Q: A threonine on a target loop, approached by both CDR1 and CDR2 of a nanobody, stands out at this site. The target is a bacterial AraC-type arabinose-binding/dimerisation domain.

Target sequence: MIKAYKLYTDATGNSKVVKGYVPDRQHLPAHQLEFKETPSPAAYDWHPAPCLQYVLTLSGQLEFTTSAAQVFLLKPGDVLLAADLTGAGHKWRLLDDTPWRRAYIRLHSLEDAGFIEDQEQDPL

Starting nanobody: QVQLQESGGGLVQAGGSLRLSCAASGNISSIRYMGWYRQAPGKEREFVAGIAGSLIAYADSVKGRFTISRDNAKNTVYLQMNSLKPEDTAVYYCAAMKSFEPPLYWGQGTQVTVSS

Co-folded model of the target and the binder:
């Protein structure tokens, strides 16, 4: 099981985050891949996810804030499923001097993601 | 590069209605998200309504009074604003986003003023 976060939009138009997992050795259908680098310093103000995608962080440490006031960190090796496709969204800032290097993997549908929500939501 | 042009702003009395339009042009084939935001004097820009395909979200403060819709053939997003209140007074901005964490593209804004 690989630890992951999921961003989603709740019924009030706010982004929220939950912890979960992606199963080991599971084949997941996907259709597009982009590698991206953003140098430090960097931040991006409130926005929804631009598409349904996994975000795999390869370098950099980021602070994410949801419009529901949740805060979590993405560190190298962290996996994020971005599914807050509309609504008030989230923002992020790069916390260290290392560029944020990541892979974006676009999915066709949420069922393709293989994300399993953790039954016990530990503190973020 | 995406260009967004808002229209339909103006002065209206409380309880009235306005319809805002935002036309997108340029390199628009990959736009999935379009939305409306507003900024009142001295306040931060805030989310109002957003549409991505069949998915729609509203800020709580406008839910039930405002309706977002999109005409894909015209590459235009609309905001129907009913039961307007003085608190809705703001500059309204259209925004759009392409895939893979691109910048938000912003329109120039249109002023909405609701008098009591």
């Amino acid at each position: 099981m690989i630890k992951a976060y999921k961003l989603y939009t709740d019924a009030t138009g706010n982004s929220k985050v939950v912890k979960g997992y992606v199963p080991d050795r599971q084949h997941l259908p996907a259709h597009q891949l982009e590698f991206k680098e953003t140098p430090s310093p960097a931040a991006y103000d409130w926005h929804p996810a631009p598409c349904l995608q996994y975000v795999l962080t390869l370098s950099g440490q980021l602070e994410f804030t949801t419009s529901a006031a949740q805060v979590f960190l993405l560190k190298p090796g962290d996996v994020l499923l971005a599914a807050d496709l509309t609504g008030a969204g989230h923002k992020w800032r790069l916390l260290d001097d290392t560029p944020w290097r990541r892979a974006y993997i676009r999915l066709h549908s949420l069922e393709d993601a293989g994300f399993i929500e953790d039954q016990e939501q530990d503190p973020l | 590069q995406v260009q967004l042009q808002e229209s339909g702003g103006g002065l209206v009395q409380a309880g009235g209605s306005l319809r805002l339009s935002c036309a997108a042009s340029g390199n628009i084939s990959s736009i999935r998200y379009m939305g409306w935001y507003r900024q009142a004097p001295g306040k931060e820009r805030e989310f109002v309504a957003g549409i991505a395909g069949s998915l729609i979200a509203y800020a709580d403060s406008v839910k039930g009074r405002f309706t977002i819709s999109r005409d894909n053939a015209k590459n235009t997003v609309y905001l129907q604003m009913n039961s307007l209140k003085p608190e809705d007074t703001a500059v309204y901005y259209c925004a759009a986003m392409k895939s893979f964490e691109p910048p938000l593209y912003w329109g120039q804004g249109t002023q909405v003023t609701v008098s009591s």

How do they fit together?

A: Every structure and outcome here comes from a computational prediction, not an experiment. Numbering is sequential along each chain. That threonine is the target's Thr86, which lies against binder Tyr33 and Ala57 and hydrogen-bonds to the backbone of binder Gly50. Nearby, CDR3 covers target Tyr44, His47, Pro48 and Pro50.

Q: In the first round, is S99L better, worse or the same for binding?

A: Better, by prediction. In CDR3, Ser99 grazes target Pro50, Cys51 and Arg106. Leucine only brushes Pro50 and Cys51, but the binder's neighboring Phe100 gains packing against Cys51. A nonpolar side chain may help the loop settle on this patch. The variant becomes the parent sequence, on which the next mutation builds.

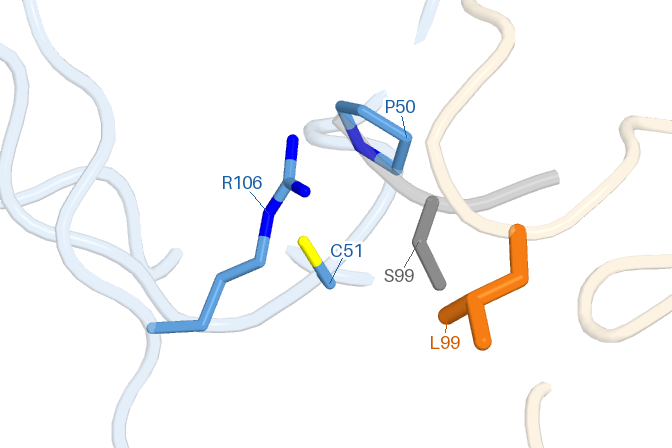
S99L beside target Pro50, Cys51 and Arg106, with the old side chain gray, the new one orange and target residues blue. Throughout, dashed lines are the polar contacts of just the one model drawn; the text follows the consensus of the predictions, so the two can differ.

Q: What is the net effect of P103W?

A: A large predicted loss in binding. Pro103 in CDR3 only skims target Tyr44, yet tryptophan leaves no reliable binding pose. Proline's rigidity may shape the loop, or the indole may not fit. The proline stays.

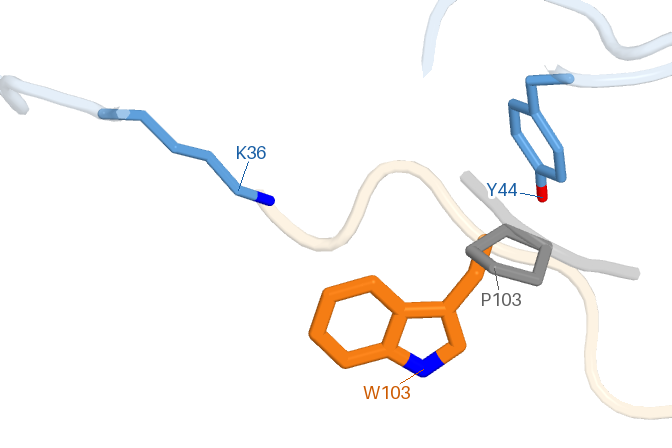
P103W with target Lys36 and Tyr44.

Q: Is S30R worse at binding than the parent sequence?

A: Yes, it is predicted to be worse and is set aside. Neither serine nor arginine at this CDR1 position keeps contact with the target, so the contacts don't explain it.

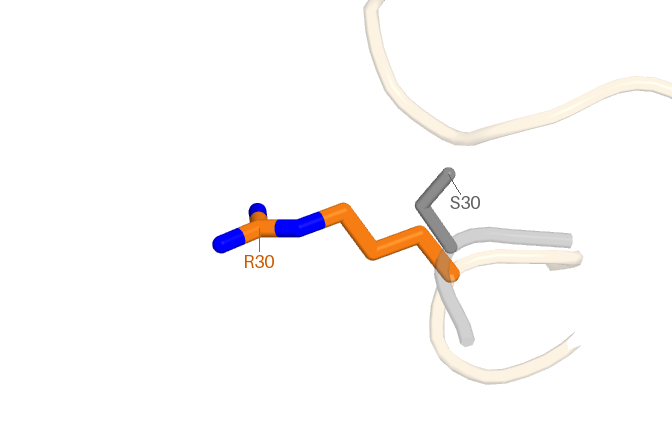
S30R, with no target residue close enough to draw.

Q: What's the outcome of S30R+A52T+F100Y?

A: A predicted improvement, and all three mutations carry forward. In CDR2, Ala52 just brushes target Leu85, whereas threonine hydrogen-bonds to its backbone. In CDR3, Tyr100 keeps phenylalanine's packing against target Gln32, Cys51 and Arg106 and adds a hydrogen bond to Gln32. Binder Arg30 still has no lasting contact. The added hydroxyls plausibly help, but this round cannot divide the credit.

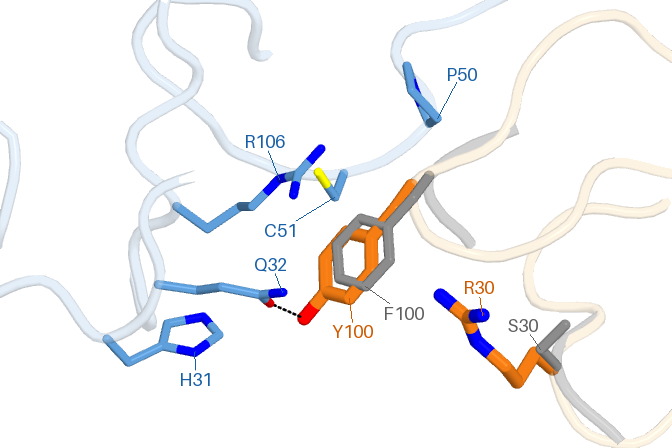
F100Y and S30R, with target His31, Gln32, Pro50, Cys51 and Arg106.

Q: What's the effect of Y33F+L55Q+A57S?

A: Negative, strongly so in the prediction, and the variant is dropped. In the parent sequence, Tyr33 of CDR1 rests on target Pro48 and Thr86, while Leu55 and Ala57 of CDR2 meet target Leu85 and Thr86 respectively. The variant cannot be placed with confidence. Losing the tyrosine hydroxyl or making nonpolar contacts polar could each be responsible.

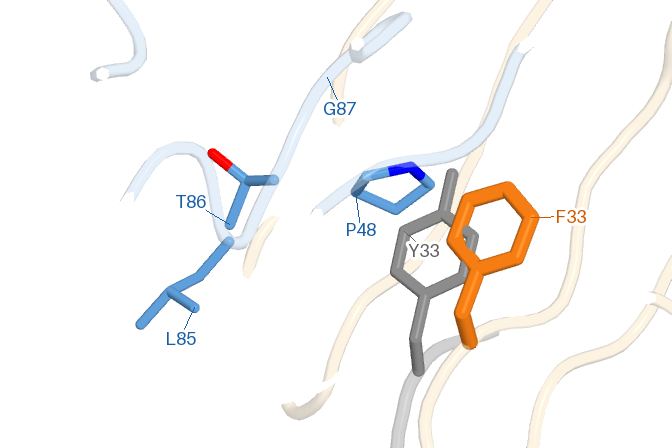
Y33F with target Pro48, Leu85, Thr86 and Gly87.

Q: What happens if we go with P103D?

A: Predicted binding gets much weaker, so proline stays. Binder Pro103 by now packs against target Tyr44; aspartate hydrogen-bonds to it instead. Binder Tyr100 gains a backbone hydrogen bond with target Pro50 but loses its packing on Gln32, and binder Ala57 comes off target Thr86. The new bonds apparently don't repay the lost packing. As with tryptophan, removing proline may disturb the loop's shape.

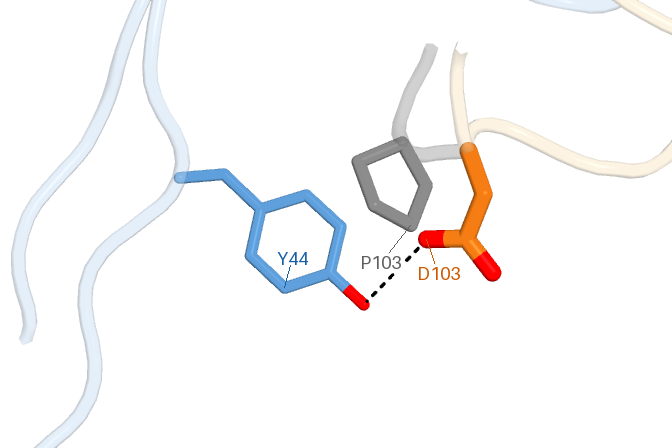
P103D with target Tyr44.

Q: Is M97V better, worse or the same?

A: Far worse in the prediction, so it is not kept. Met97 in CDR3 lies across target Pro48 and Pro50, and valine gives no dependable pose. A short, branched side chain probably cannot reach over those rings as flexible methionine does.

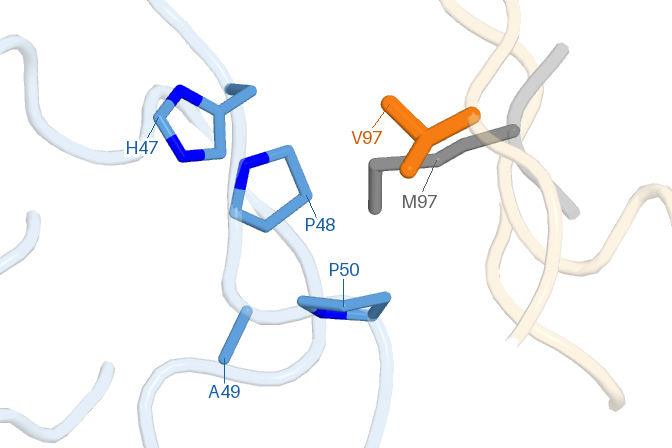
M97V with target His47, Pro48, Ala49 and Pro50.

Q: What is the net effect of Y33K+L99G+L104T?

A: A large computed loss, with no trustworthy pose, and the parent sequence stands. Lysine removes the binder ring that meets target Pro48 and Thr86. Glycine removes the light touch on target Pro50 and Cys51 and may loosen CDR3. Threonine replaces binder Leu104, which skims target Trp46, His47 and Pro48. Each sheds nonpolar surface, but none is isolated.

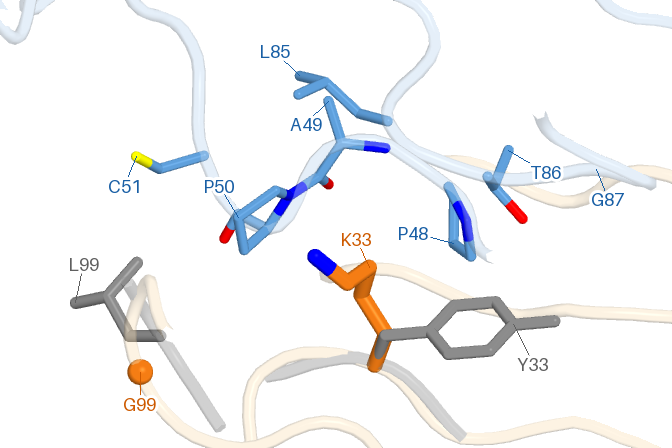
Y33K and L99G laid onto the earlier design's pose, near target Pro48, Pro50, Cys51 and Thr86.

Q: Is L99M worse than the parent sequence?

A: No, it is predicted to be about equivalent. Methionine grazes target Pro50 and Cys51 just as leucine does, suggesting that either nonpolar chain serves at this edge. Leucine is retained.

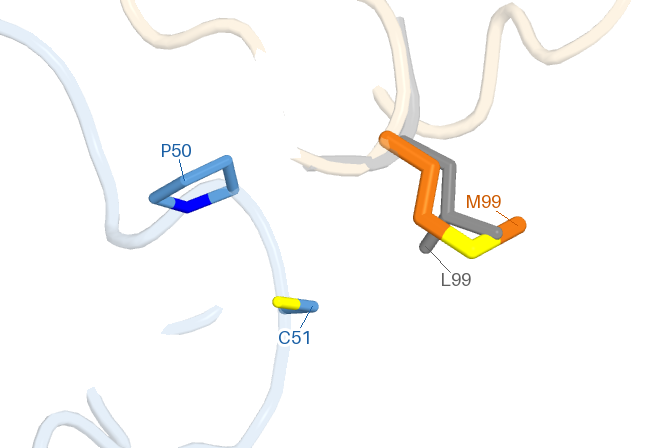
L99M with target Pro50 and Cys51.

Q: What's the outcome of L55H+Y100S+P102K?

A: A steep reduction in predicted binding, so none is adopted. Histidine brings polarity to the contact with target Leu85. Serine removes the ring lying against target Gln32, Cys51 and Arg106. Lysine puts a flexible, charged chain where CDR3's Pro102 nestles against target Tyr44 and Pro50. No convincing pose emerges, and any of these could contribute.

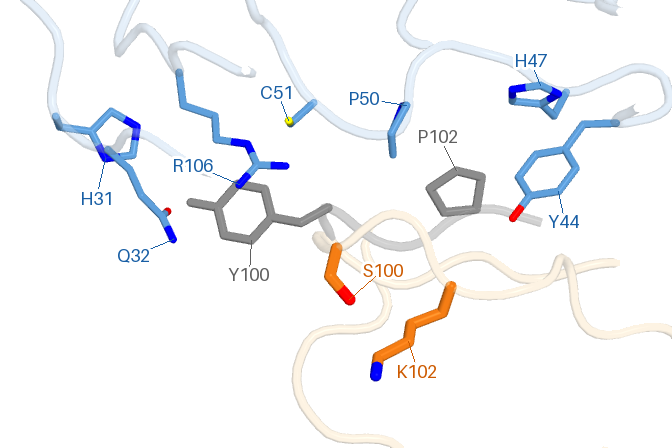
P102K and Y100S laid onto the earlier design's pose, near target Gln32, Tyr44, Pro50 and Arg106.

Q: Briefly, what's the effect of Y58L+Y100R+L104I?

A: Strongly negative, as modelled, and the parent sequence is unchanged. Binder Tyr58 in CDR2 lightly touches target Thr12 and Gly13, and binder Leu104 skims the stretch around target His47. Replacing binder Tyr100 with arginine could put like charges together at target Arg106. However, the variant's placement is uncertain, and that mutation is not isolated.

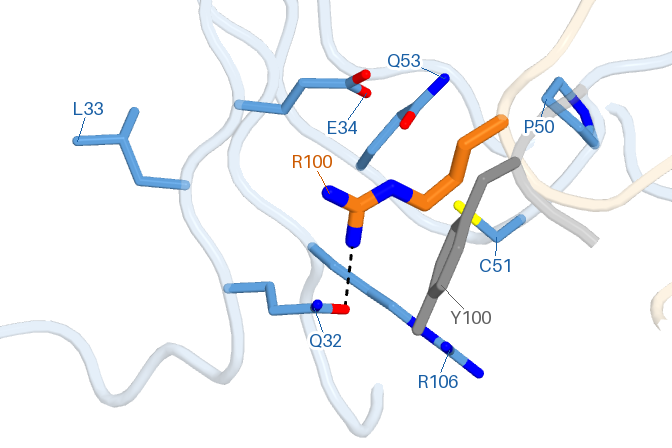
Y100R with nearby target residues including Gln32, Glu34, Cys51 and Arg106.

Q: What happens with R32N?

A: Predicted binding improves, and the mutation joins the parent sequence. Arg32 in CDR1 has no stable target contact, while asparagine just reaches target Pro50. A smaller, neutral residue may sit more easily there, though so light a contact explains little.

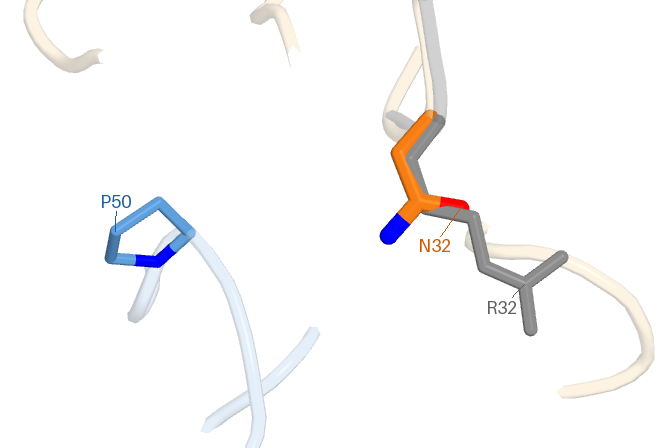
R32N with target Pro50.

Q: Is I28T better, worse or the same?

A: About the same, by prediction. Neither side chain at this CDR1 position engages the target consistently, which fits the indifference to polarity. Isoleucine stays.

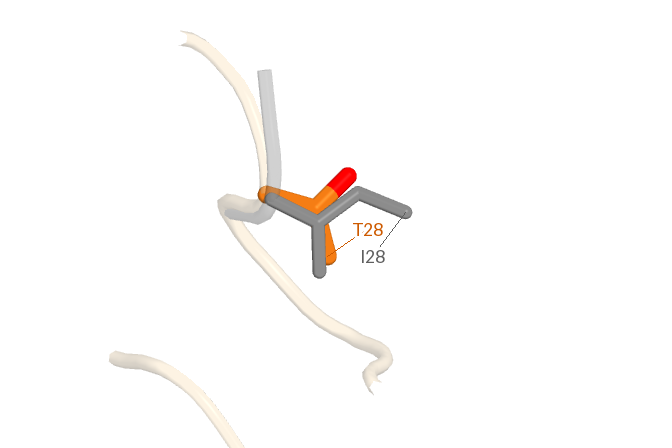
I28T, with no target residue close enough to draw.

Q: What is the net effect of T52A?

A: A large loss in predicted binding, so threonine remains. Alanine gives up the hydrogen bond to the backbone of target Leu85 and merely brushes that residue. The bond between binder Tyr100 and target Gln32 also disappears. This reversal isolates one mutation from the earlier trio, and suggests that binder Thr52 steadies the interface beyond its own contact.

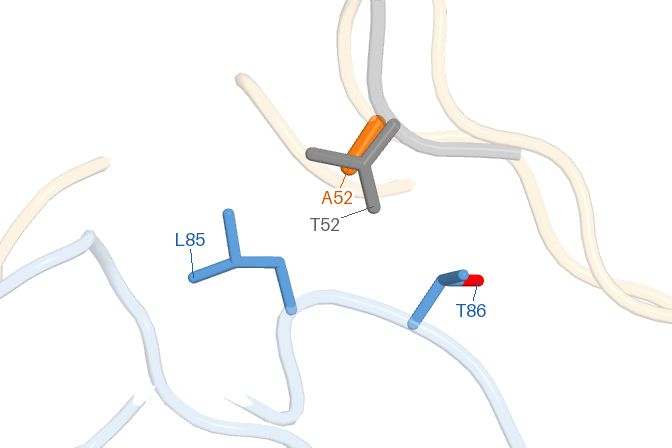
T52A with target Leu85 and Thr86.

Q: Is L55V+A57D+L104Y worse than the parent sequence?

A: Yes, it is predicted to be far worse and is discarded. Valine shortens the side chain meeting target Leu85, aspartate puts charge where alanine fits against target Thr86, and tyrosine adds bulk near target His47. With no reliable pose and no single-mutation comparison, the cause stays open.

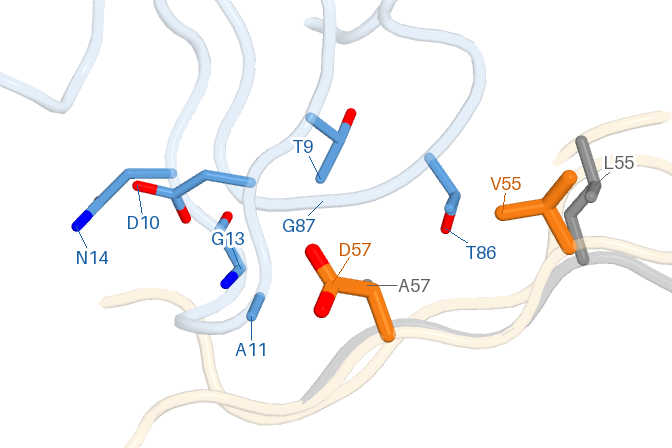
A57D and L55V laid onto the earlier design's pose, near target Asp10, Gly13, Thr86 and Gly87.

Q: What's the outcome of T52K?

A: A large predicted reduction, and threonine is kept. Lysine still hydrogen-bonds to the backbone of target Leu85, adds packing there and reaches the backbone of target Ala49. But the binder's Gly50 loses its backbone bond to target Thr86. The long chain may push CDR2 out of its close fit, costing more than the new contacts supply.

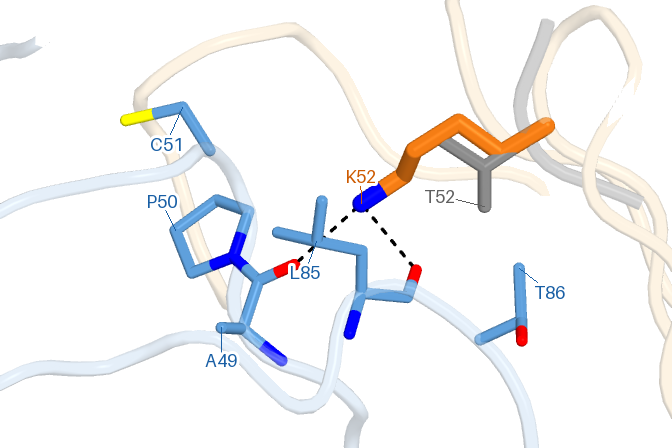
T52K with target Ala49, Pro50, Cys51, Leu85 and Thr86.

Q: What's the effect of K98Y?

A: Positive, by prediction, and it carries forward. Lysine and tyrosine at this CDR3 position both only graze target Pro50, so the contacts don't account for the gain. Removing a charge or supporting the loop with a ring are possibilities.

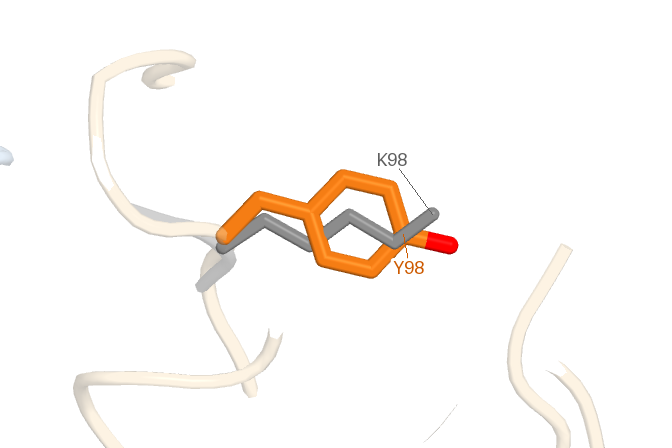
K98Y, with no target residue close enough to draw.

Q: Which design comes out best overall?

A: The one carrying S30R+R32N+A52T+K98Y+S99L+F100Y. It is predicted to bind far better than the starting nanobody, and its interface is modelled with confidence.

Final sequence: QVQLQESGGGLVQAGGSLRLSCAASGNISRINYMGWYRQAPGKEREFVAGITGSLIAYADSVKGRFTISRDNAKNTVYLQMNSLKPEDTAVYYCAAMYLYEPPLYWGQGTQVTVSS

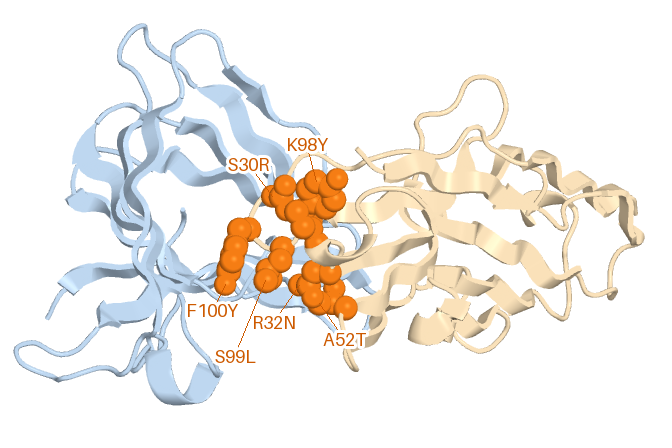
The whole final complex, with the target pale blue, the binder pale orange and side chains that differ from the start as orange spheres.

Q: So what does this target want from a binder?

A: The predictions favor a close fit around target Leu85 and Thr86. Binder Tyr33, Leu55 and Ala57 supply packing, while the Gly50 backbone and a compact, polar Thr52 supply hydrogen bonds. Alongside, binder Phe47 covers target Gly87 and Ala88, and binder Tyr58, Asp60 and Lys63 bond to the target backbone from Ala11 to Gly13. Of these binder positions, only 52 is varied alone.

In CDR3, they favor a long nonpolar Met97 over target Pro48 and Pro50, an aromatic Tyr100 that can hydrogen-bond to target Gln32, and leucine or methionine at binder position 99. Binder Pro102 fits against target Tyr44, His47 and Pro50, and binder Pro103 seems to hold the loop's shape. At the margins, they prefer binder Asn32 and Tyr98 to the original positively charged residues. Binder Arg30 comes along without evidence that it helps.

They disfavor valine at binder position 97, tryptophan or aspartate at 103, alanine or lysine at 52, and combinations that put polar or charged side chains in place of the packing residues. Added hydrogen bonds accompany predicted gains here only when the existing fit survives.